# Shaping a Minibinder for an Ecp2 Effector-like Domain

The target is an Ecp2 effector protein-like domain-containing protein from Mycosphaerellaceae.

Target sequence: MQFSTALTALAGLLAYSSIAAASPLAEPQNAGSGNSPSNRCNTRAVTGNQVVKGTAPTWNDCYTLADKFQNEEFFKKSIKVEGNYKKTYGTCGFSITAKAGNFQLGKDDVADLIRSTAGDLGAKSGAYQTGLVPCDTPGTAGGDRGRQTGWTIGNLSAPGPKQG

Starting minibinder, the first parent sequence: MTKEESIAALIEMLRKAGASEEDLRRLRELAAAGKYKKLFDMLMILFQDAEEAGRVDEVTVSRDDEGQRMVATRGGQRVRLTIPIKELQ

A model of the two together, with the target as the first chain:
Amino acid sequence: MQFSTALTALAGLLAYSSIAAASPLAEPQNAGSGNSPSNRCNTRAVTGNQVVKGTAPTWNDCYTLADKFQNEEFFKKSIKVEGNYKKTYGTCGFSITAKAGNFQLGKDDVADLIRSTAGDLGAKSGAYQTGLVPCDTPGTAGGDRGRQTGWTIGNLSAPGPKQG
Amino acid sequence: MTKEESIAALIEMLRKAGASEEDLRRLRELAAAGKYKKLFDMLMILFQDAEEAGRVDEVTVSRDDEGQRMVATRGGQRVRLTIPIKELQ
Repeated sequence: MQFSTALTALAGLLAYSSIAAASPLAEPQNAGSGNSPSNRCNTRAVTGNQVVKGTAPTWNDCYTLADKFQNEEFFKKSIKVEGNYKKTYGTCGFSITAKAGNFQLGKDDVADLIRSTAGDLGAKSGAYQTGLVPCDTPGTAGGDRGRQTGWTIGNLSAPGPKQG
Repeated sequence: MTKEESIAALIEMLRKAGASEEDLRRLRELAAAGKYKKLFDMLMILFQDAEEAGRVDEVTVSRDDEGQRMVATRGGQRVRLTIPIKELQ
């Protein structure tokens, strides 16, 4: 790879390009608190976190599951969920349920929750974590976060109370 | 409606929504081979493309202990596909 050629091309493209004048247009997806086509939940407003001890998932299985969501192996950007949604890879799973009605779920919401949870499980020797996260109602463009959802991430076969 | 009938109806809905003949052939091949995990994932991607283009009204998913489910609607027609968990592995 010729690094000097890449540097020259980048400098030249920026000099001749009007992309900078139009580039912030992508930010409409970030107008609300991290809202975008791939973020339909406010993962910064997670509440009620509880780590339940038991046989832990492997860190690798959790990160692989998160990568599969982020790489759109199951859906592009986001989906509309009717009631429940659940996916597992190896020892690690993700399960989510609306407290009422249908909701929207973004691929990056899921990946963020899984990766954050994998860290919490490692730190606390947990089998799974449960919590609550607000997600968009179906049909909203602008991140209303009107649907409280409950989720469970980790070893879904471990006994104990689960939220999703 | 049987799983096979629902799959055929979803493929026909995609055909009417403008899916390519190559994609339709691939879906039929996956269905004939019983590769239901790959079939569902491909259906989901194609329906999301069609929904974004306004050629399908809505697609939703769910998954619980009974199975993985997709519901698609177009022009007043509503098709539900459920694939039992045991058939996704």

Every structure and binding effect described here is computed, not measured, and however plausible it looks it remains a prediction.

## Helix 3 and strand 1

Problem: What follows from Q to I at position 48 together with E to D at position 52, both in the binder's helix 3?

Solution: The pair comes out far behind in the prediction, so the parent sequence is unchanged. In the parent, Q48 lies against the target's F75 and its side chain hydrogen-bonds to the backbone of K76 and S78, while E52 only grazes K77. The variant has no reliable docked arrangement. Isoleucine cannot make Q48's hydrogen bonds, which may contribute, but the two substitutions are not separated.

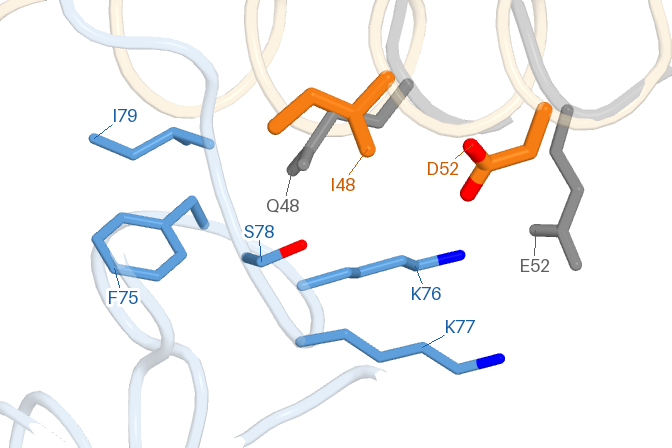
Q48I and E52D, with the variant laid onto the earlier design's pose: old side chains gray, new ones orange, and target residues F75, K76, K77, S78 and I79 blue. In every panel, a dashed line is a polar contact in that particular model; a bond that most other predictions lack is treated as absent in the text.

Problem: How does the binder respond to D to P at position 41 and E to N at position 52 in helix 3, plus R to N at position 63 in strand 1?

Solution: A large predicted loss follows, and none of the three is kept. D41 sits lightly against the target's E73, F74 and K87, and R63 pairs backbone to backbone with N84 while its side chain lies on K86. The model cannot place the variant with confidence. Removing acidic charge at 41 and 52, near K87 and K77, is one possible reason. Which substitution matters most stays open.

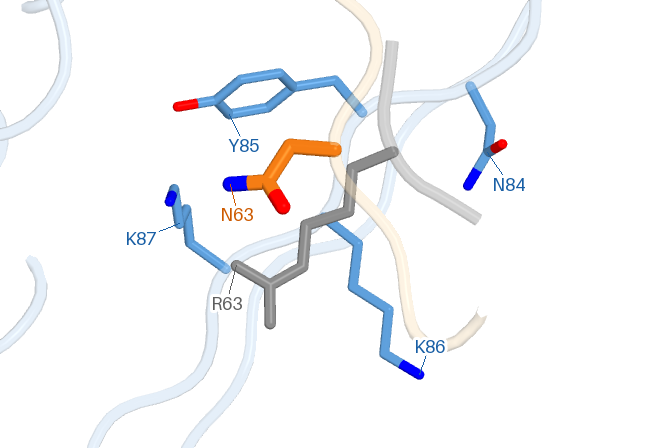
R63N, shown with target residues N84, Y85, K86 and K87.

## Around the edges of the contact surface

Problem: What do K to E at position 16 in helix 1, and G to A at position 67 and T to R at position 73 in strand 2, do to the design?

Solution: This step comes out ahead in the prediction, and all three substitutions carry forward into a new parent sequence. None of these positions steadily touches the target, before or after. Some contacts even disappear elsewhere: I45 no longer packs on F75 and K76, nor S62 on E82. The contacts therefore don't explain the gain.

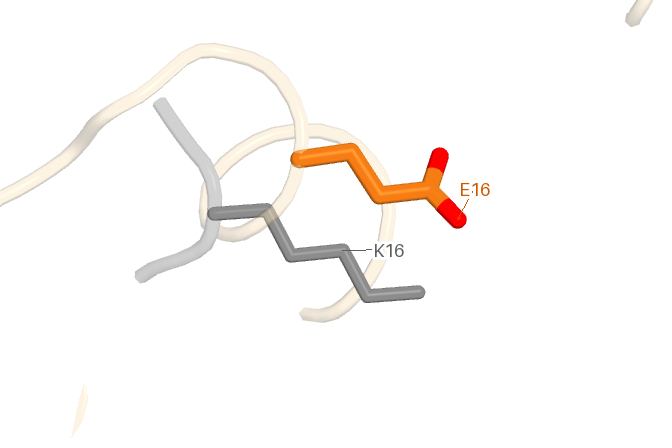
K16E, where no target residue is close enough to be drawn.

Problem: Can R to W at position 26 in helix 2 and R to L at position 78 in strand 3 be accommodated?

Solution: Together they are predicted to bind far worse, and the parent sequence stays. R26 has no steady partner on the target, while R78 comes only lightly near E82. With both replaced, no docked arrangement is trustworthy. Leucine gives up a positive charge close to the acidic E82, a plausible but small part of the story.

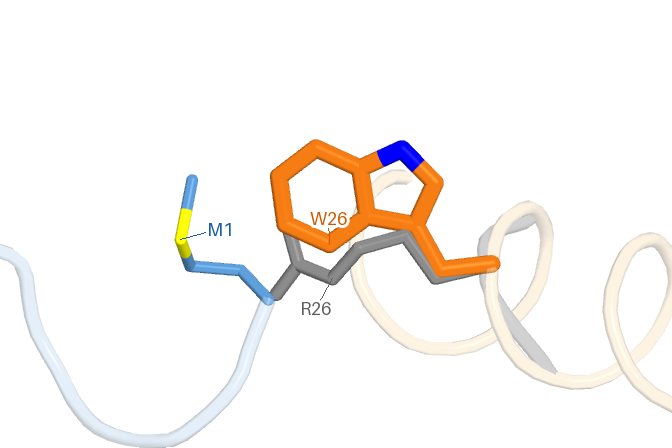
R26W, with the variant laid onto the earlier design's pose and target residue M1 drawn.

## Helix 3 and the strand from N84 to K87

Problem: What is the effect of M to I at position 44 and E to G at position 52, both in helix 3?

Solution: The prediction shows a large loss, and neither substitution is adopted. In the current parent, E52 forms a salt bridge with the target's K77, and M44 lightly meets I79. The variant's placement is uncertain. Glycine has no side chain with which to answer K77's charge, a likely contributor, though M44I changes at the same time.

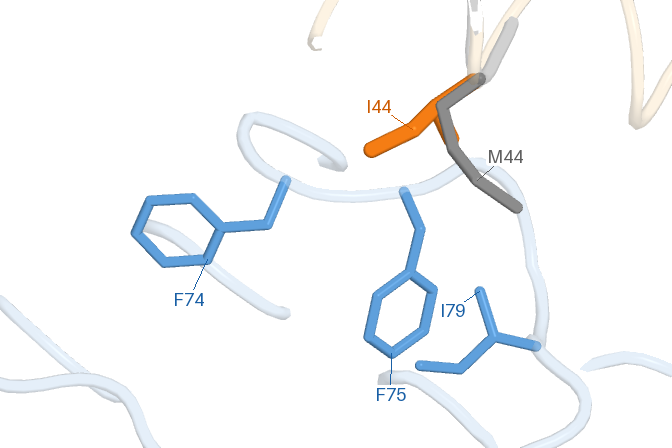
M44I, with the variant laid onto the earlier design's pose and target residues F74, F75 and I79 drawn.

Problem: Does the design tolerate R to M at position 26 in helix 2 alongside R to K at position 63 in strand 1?

Solution: It falls far behind in the prediction, leaving the parent sequence in place. R63 is busy here: its backbone bonds with N84 and K86, and its side chain hydrogen-bonds to the backbone of K86 and lies along K86 and K87, despite sharing K87's positive charge. R26 touches nothing steadily. The variant gives no dependable pose. Since lysine keeps the positive charge, loss of charge at 63 cannot be the reason, and the contacts don't settle what is.

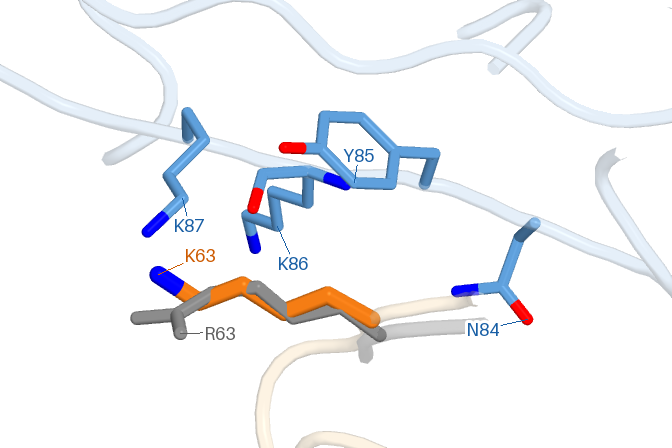
R63K, with the variant laid onto the earlier design's pose and target residues N84, Y85, K86 and K87 drawn.

Problem: What comes of E to K at position 51 in helix 3, R to F at position 63 in strand 1 and R to D at position 78 in strand 3?

Solution: This trio brings a large predicted loss, and the parent sequence is retained. E51 makes a salt bridge with the target's K80, R63 holds the contacts just described, and R78 skims E82. None of this survives in a confident model. Lysine at 51 would put like charges together at K80, and aspartate at 78 would do the same at E82, so repulsion is a reasonable suspicion.

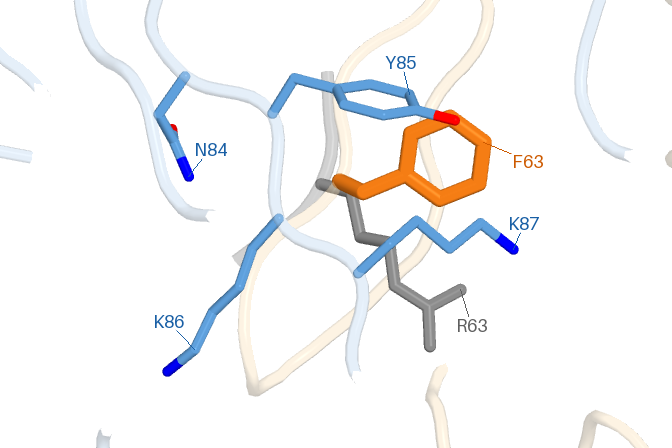
R63F, with the variant laid onto the earlier design's pose and target residues N84, Y85, K86 and K87 drawn.

## Position 48 and the target's K76 to S78

Problem: How does the design fare with A to P at position 8 in helix 1 and Q to M at position 48 in helix 3?

Solution: Predicted binding is far worse, and the parent sequence does not move. A8 has no steady contact with the target, whereas the side chain of Q48 hydrogen-bonds to the backbone of K76 and S78. The variant has no settled pose. Methionine cannot replace those hydrogen bonds, which may be part of the cause, but A8P is not ruled out.

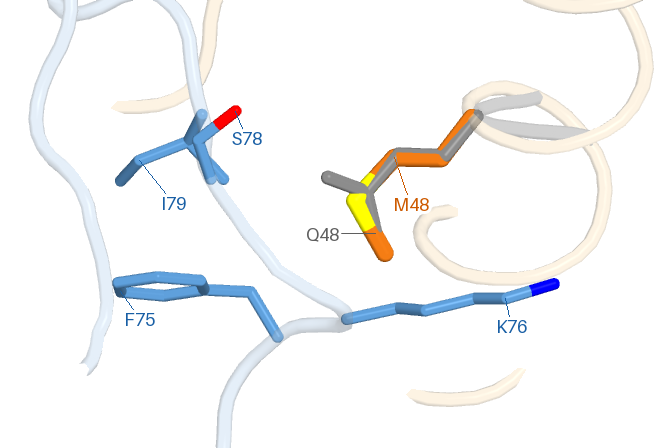
Q48M, with the variant laid onto the earlier design's pose and target residues F75, K76, S78 and I79 drawn.

Problem: What if Q to M at position 48 comes instead with M to E at position 42 in helix 3 and K to E at position 86 in a binder loop?

Solution: Again the variant lands far behind in the prediction, and nothing carries forward. The binder's M42 and K86 have no steady target contacts, so Q48 is the only one of the three with known bonds to lose. That fits a need for polarity at 48, without proving it.

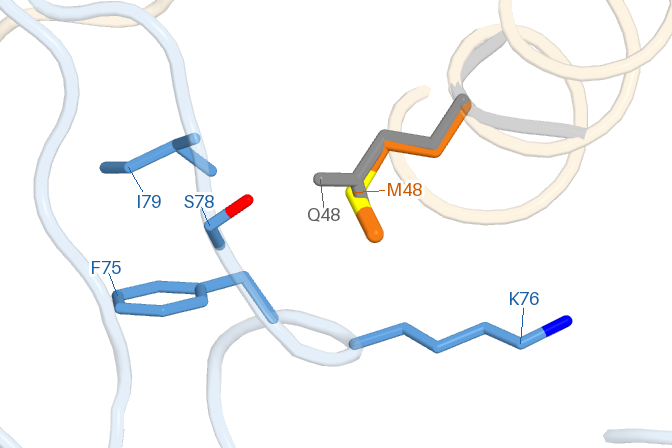
Q48M in this second combination, with the variant laid onto the earlier design's pose and target residues F75, K76, S78 and I79 drawn.

Problem: What do G to K at position 75 and K to E at position 86, both in binder loops, change?

Solution: They yield a predicted gain, and both join the parent sequence. Neither position touches the target steadily before or after, so the contacts offer no explanation. The result does show that the binder's K86E can sit in an improved design, which makes it a less likely culprit in the previous step.

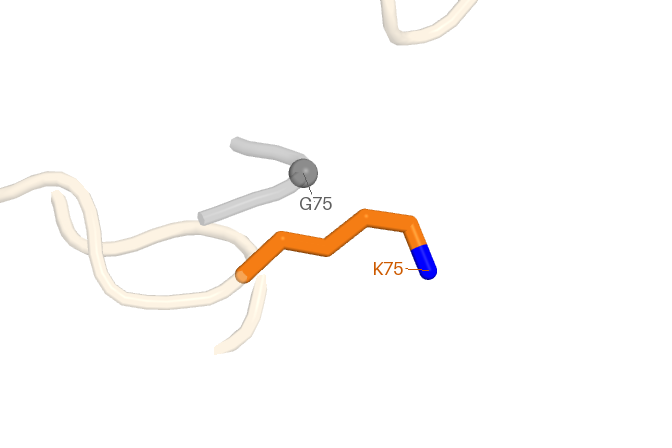
G75K, where no target residue is close enough to be drawn.

Problem: Where do Q to S at position 48 in helix 3 and R to E at position 80 in strand 3 lead?

Solution: The pair is predicted to bind better and becomes part of the parent sequence. Q48's side chain bonded to the backbone of S78; the shorter S48 bonds to that of K76 instead. The whole pose shifts. D41 gains a salt bridge with K87, and I45 packs on E73 and F74, while T60 loses a hydrogen bond to E82 and R63 loses a backbone bond to N84 and its packing on Y85. Position 80 has no steady contact. The new pairing of opposite charges at D41 may help.

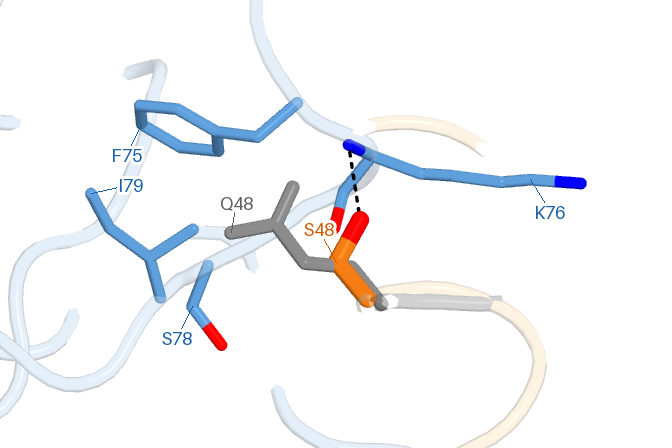
Q48S, with the old binder laid onto the new pose and target residues F75, K76, S78 and I79 drawn.

Problem: What happens with M to L at position 44 and S to M at position 48, both in helix 3?

Solution: A large predicted loss, so the parent keeps M44 and S48. S48 holds its hydrogen bond to the backbone of K76, and M44 lightly meets F74, F75 and I79. The variant cannot be docked reliably. Methionine at 48 again lacks the polar group needed for that bond, a likely factor, though M44L is present too.

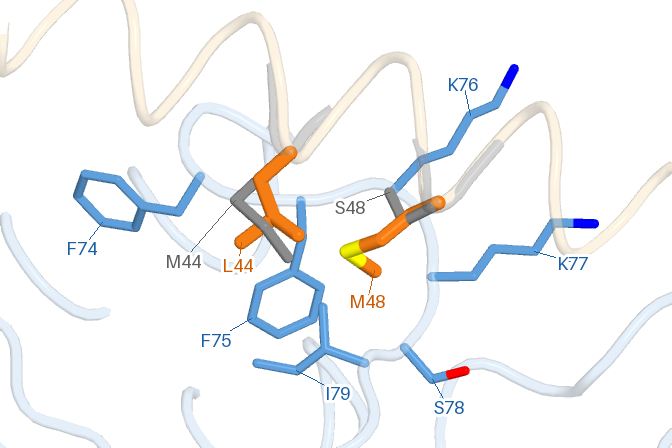
S48M and M44L, with the variant laid onto the earlier design's pose and target residues F74, F75, K76, K77, S78 and I79 drawn.

## The neighborhood of K80

Problem: How does the complex react to M to A at position 44 in helix 3 and E to R at position 58 in strand 1?

Solution: It comes out far behind in the prediction, and the parent sequence stands. E58 had packed on the target's K80. Now the binder docks differently: A44 rests on T47, and R58 forms a salt bridge with D144 but lies near the like-charged R147. Arginine would be repelled by K80, which may help explain the move.

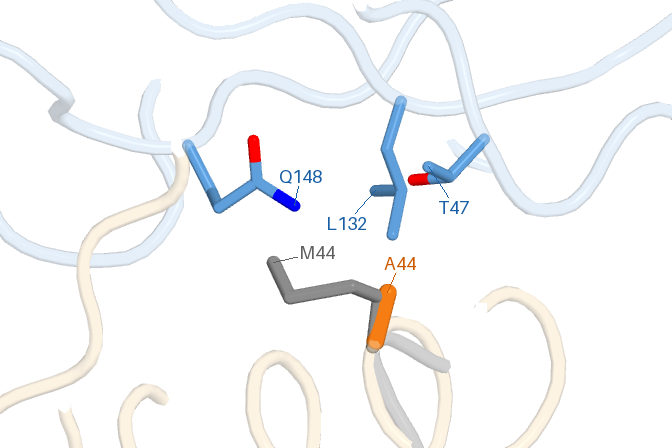
M44A, with the old binder laid onto the new pose and target residues T47, L132 and Q148 drawn.

Problem: Is there room for S to G at position 48 in helix 3 and V to I at position 59 in strand 1?

Solution: The two together are predicted to bind far worse, and neither is kept. S48 bonds to the backbone of K76; V59 makes only slight contact with K80. The model loses its confident placement. Glycine has no side chain to make the bond at 48, a probable contributor.

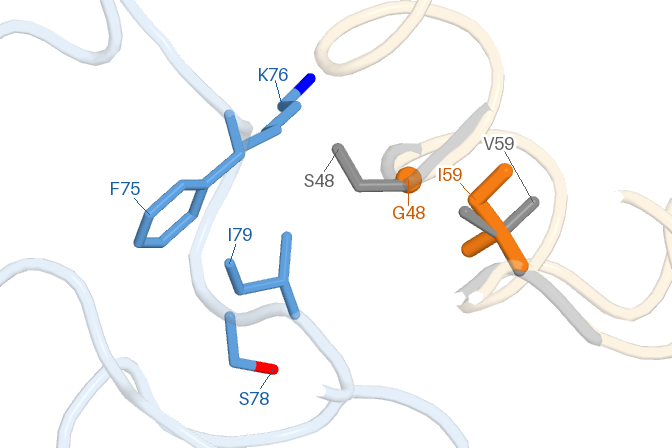
S48G and V59I, with the variant laid onto the earlier design's pose and target residues F75, K76, S78 and I79 drawn.

Problem: What do E to V at position 51 and E to D at position 52 in helix 3, with E to K at position 58 in strand 1, produce?

Solution: They produce a large predicted loss, and the parent sequence holds. E51 forms a salt bridge with K80 and E58 packs on the same lysine, while E52 has no steady contact in this pose. No credible docking remains. Valine removes one acid beside K80 and lysine replaces another with a like charge, so poorer charge matching is a fair inference.

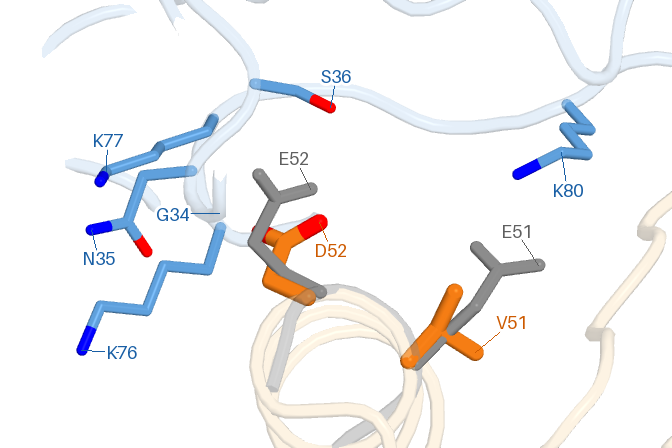
E52D and E51V, with the variant laid onto the earlier design's pose and target residues G34, N35, S36, K76, K77 and K80 drawn.

Problem: What is the result of E to F at position 51 in helix 3 and V to Q at position 59 in strand 1?

Solution: The variant trails far behind in the prediction, and both original residues remain. E51's salt bridge with K80 has no counterpart in phenylalanine, which is uncharged; V59 only brushes K80. The pose becomes unreliable. Losing the acid at 51 is the likelier reason, but the pair was not split.

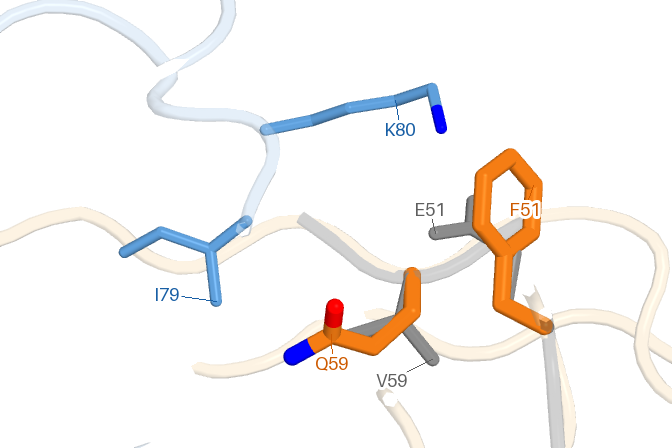
E51F and V59Q, with the variant laid onto the earlier design's pose and target residues I79 and K80 drawn.

## Helix 3 and strand 1 together

Problem: Does it matter if S to Q at position 48 in helix 3 and K to G at position 75 in a loop restore the starting residues?

Solution: The prediction comes out about even, so the parent sequence keeps S48 and K75. Q48 bonds to the backbone of S78 rather than K76, and the pose shifts. T60 and R63 regain bonds to E82 and N84, while D41 loses its salt bridge with K87 and I45 its packing on E73 and F74. These exchanges may roughly cancel.

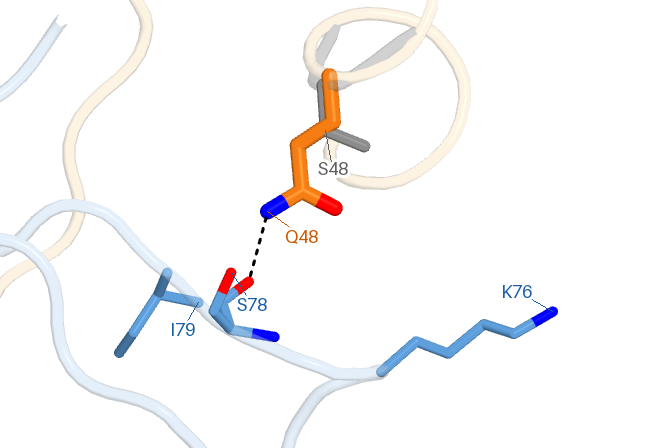
S48Q, with the old binder laid onto the new pose and target residues K76, S78 and I79 drawn.

Problem: What do E to Q at position 52 in helix 3 and R to N at position 63 in strand 1 do as a pair?

Solution: The pair comes out ahead in the prediction, and both substitutions enter the parent sequence. E52 had no steady contact; the side chain of Q52 hydrogen-bonds to the backbone of K76 and S78 and packs on K77. N63 keeps the backbone pairing with N84, now packs on Y85, and removes a positive charge from beside the target's K86. S62 gains a bond to the backbone of E82, and D65 a salt bridge with K86. Easing repulsion at K86 may contribute, but credit belongs to the pair.

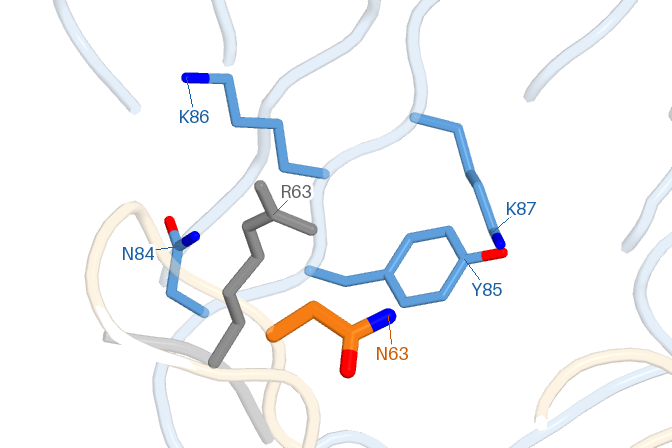
R63N, shown with target residues N84, Y85, K86 and K87.

This last parent is the overall best, with a large predicted gain over the starting design.

Final sequence: MTKEESIAALIEMLREAGASEEDLRRLRELAAAGKYKKLFDMLMILFSDAEQAGRVDEVTVSNDDEAQRMVARRKGQRVELTIPIEELQ

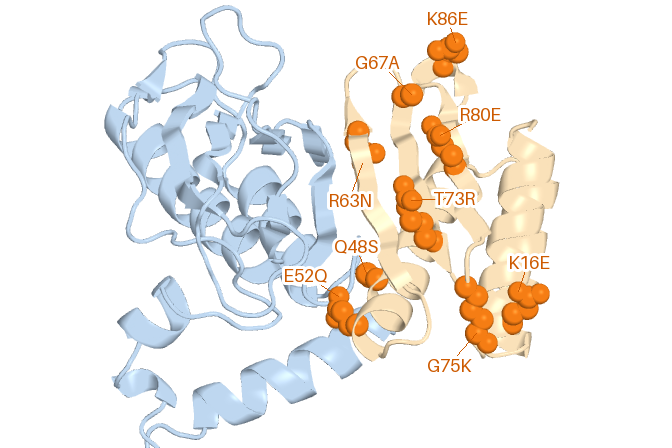
The whole final complex, with the target pale blue, the binder pale orange, and the side chains that differ from the start shown as orange spheres.

## What this target wants from a binder

The predictions favor a binder whose helix 3 and strand 1 share the work along the target's E72 to K87 region. Acidic side chains suit its lysines: D41 meets K87, D49 meets K76, E51 meets K80 and D65 meets K86. Every replacement of E51 tried accompanies a large predicted loss, as does each basic residue at 58, though always with other substitutions.

Position 48 appears to need a small or medium polar side chain that can reach the backbone of K76 or S78. Serine and glutamine serve about equally, while isoleucine, methionine and glycine appear only in failing combinations. At 52, glutamine does well in the final pairing; aspartate, asparagine and glycine appear only in losing sets.

I45 supplies greasy packing on E73, F74 and K76, and V61 on I79, V81 and Y85. M44 is best left alone on present evidence. At 63, the backbone pairing with N84 matters alongside the side chain: asparagine fails in one combination and succeeds in another, so its value depends on context.

The predictions advise against placing positive charge beside K80 or giving up polar groups that reach the target's backbone. Changes away from the contact surface can also accompany gains, for reasons the contacts do not reveal.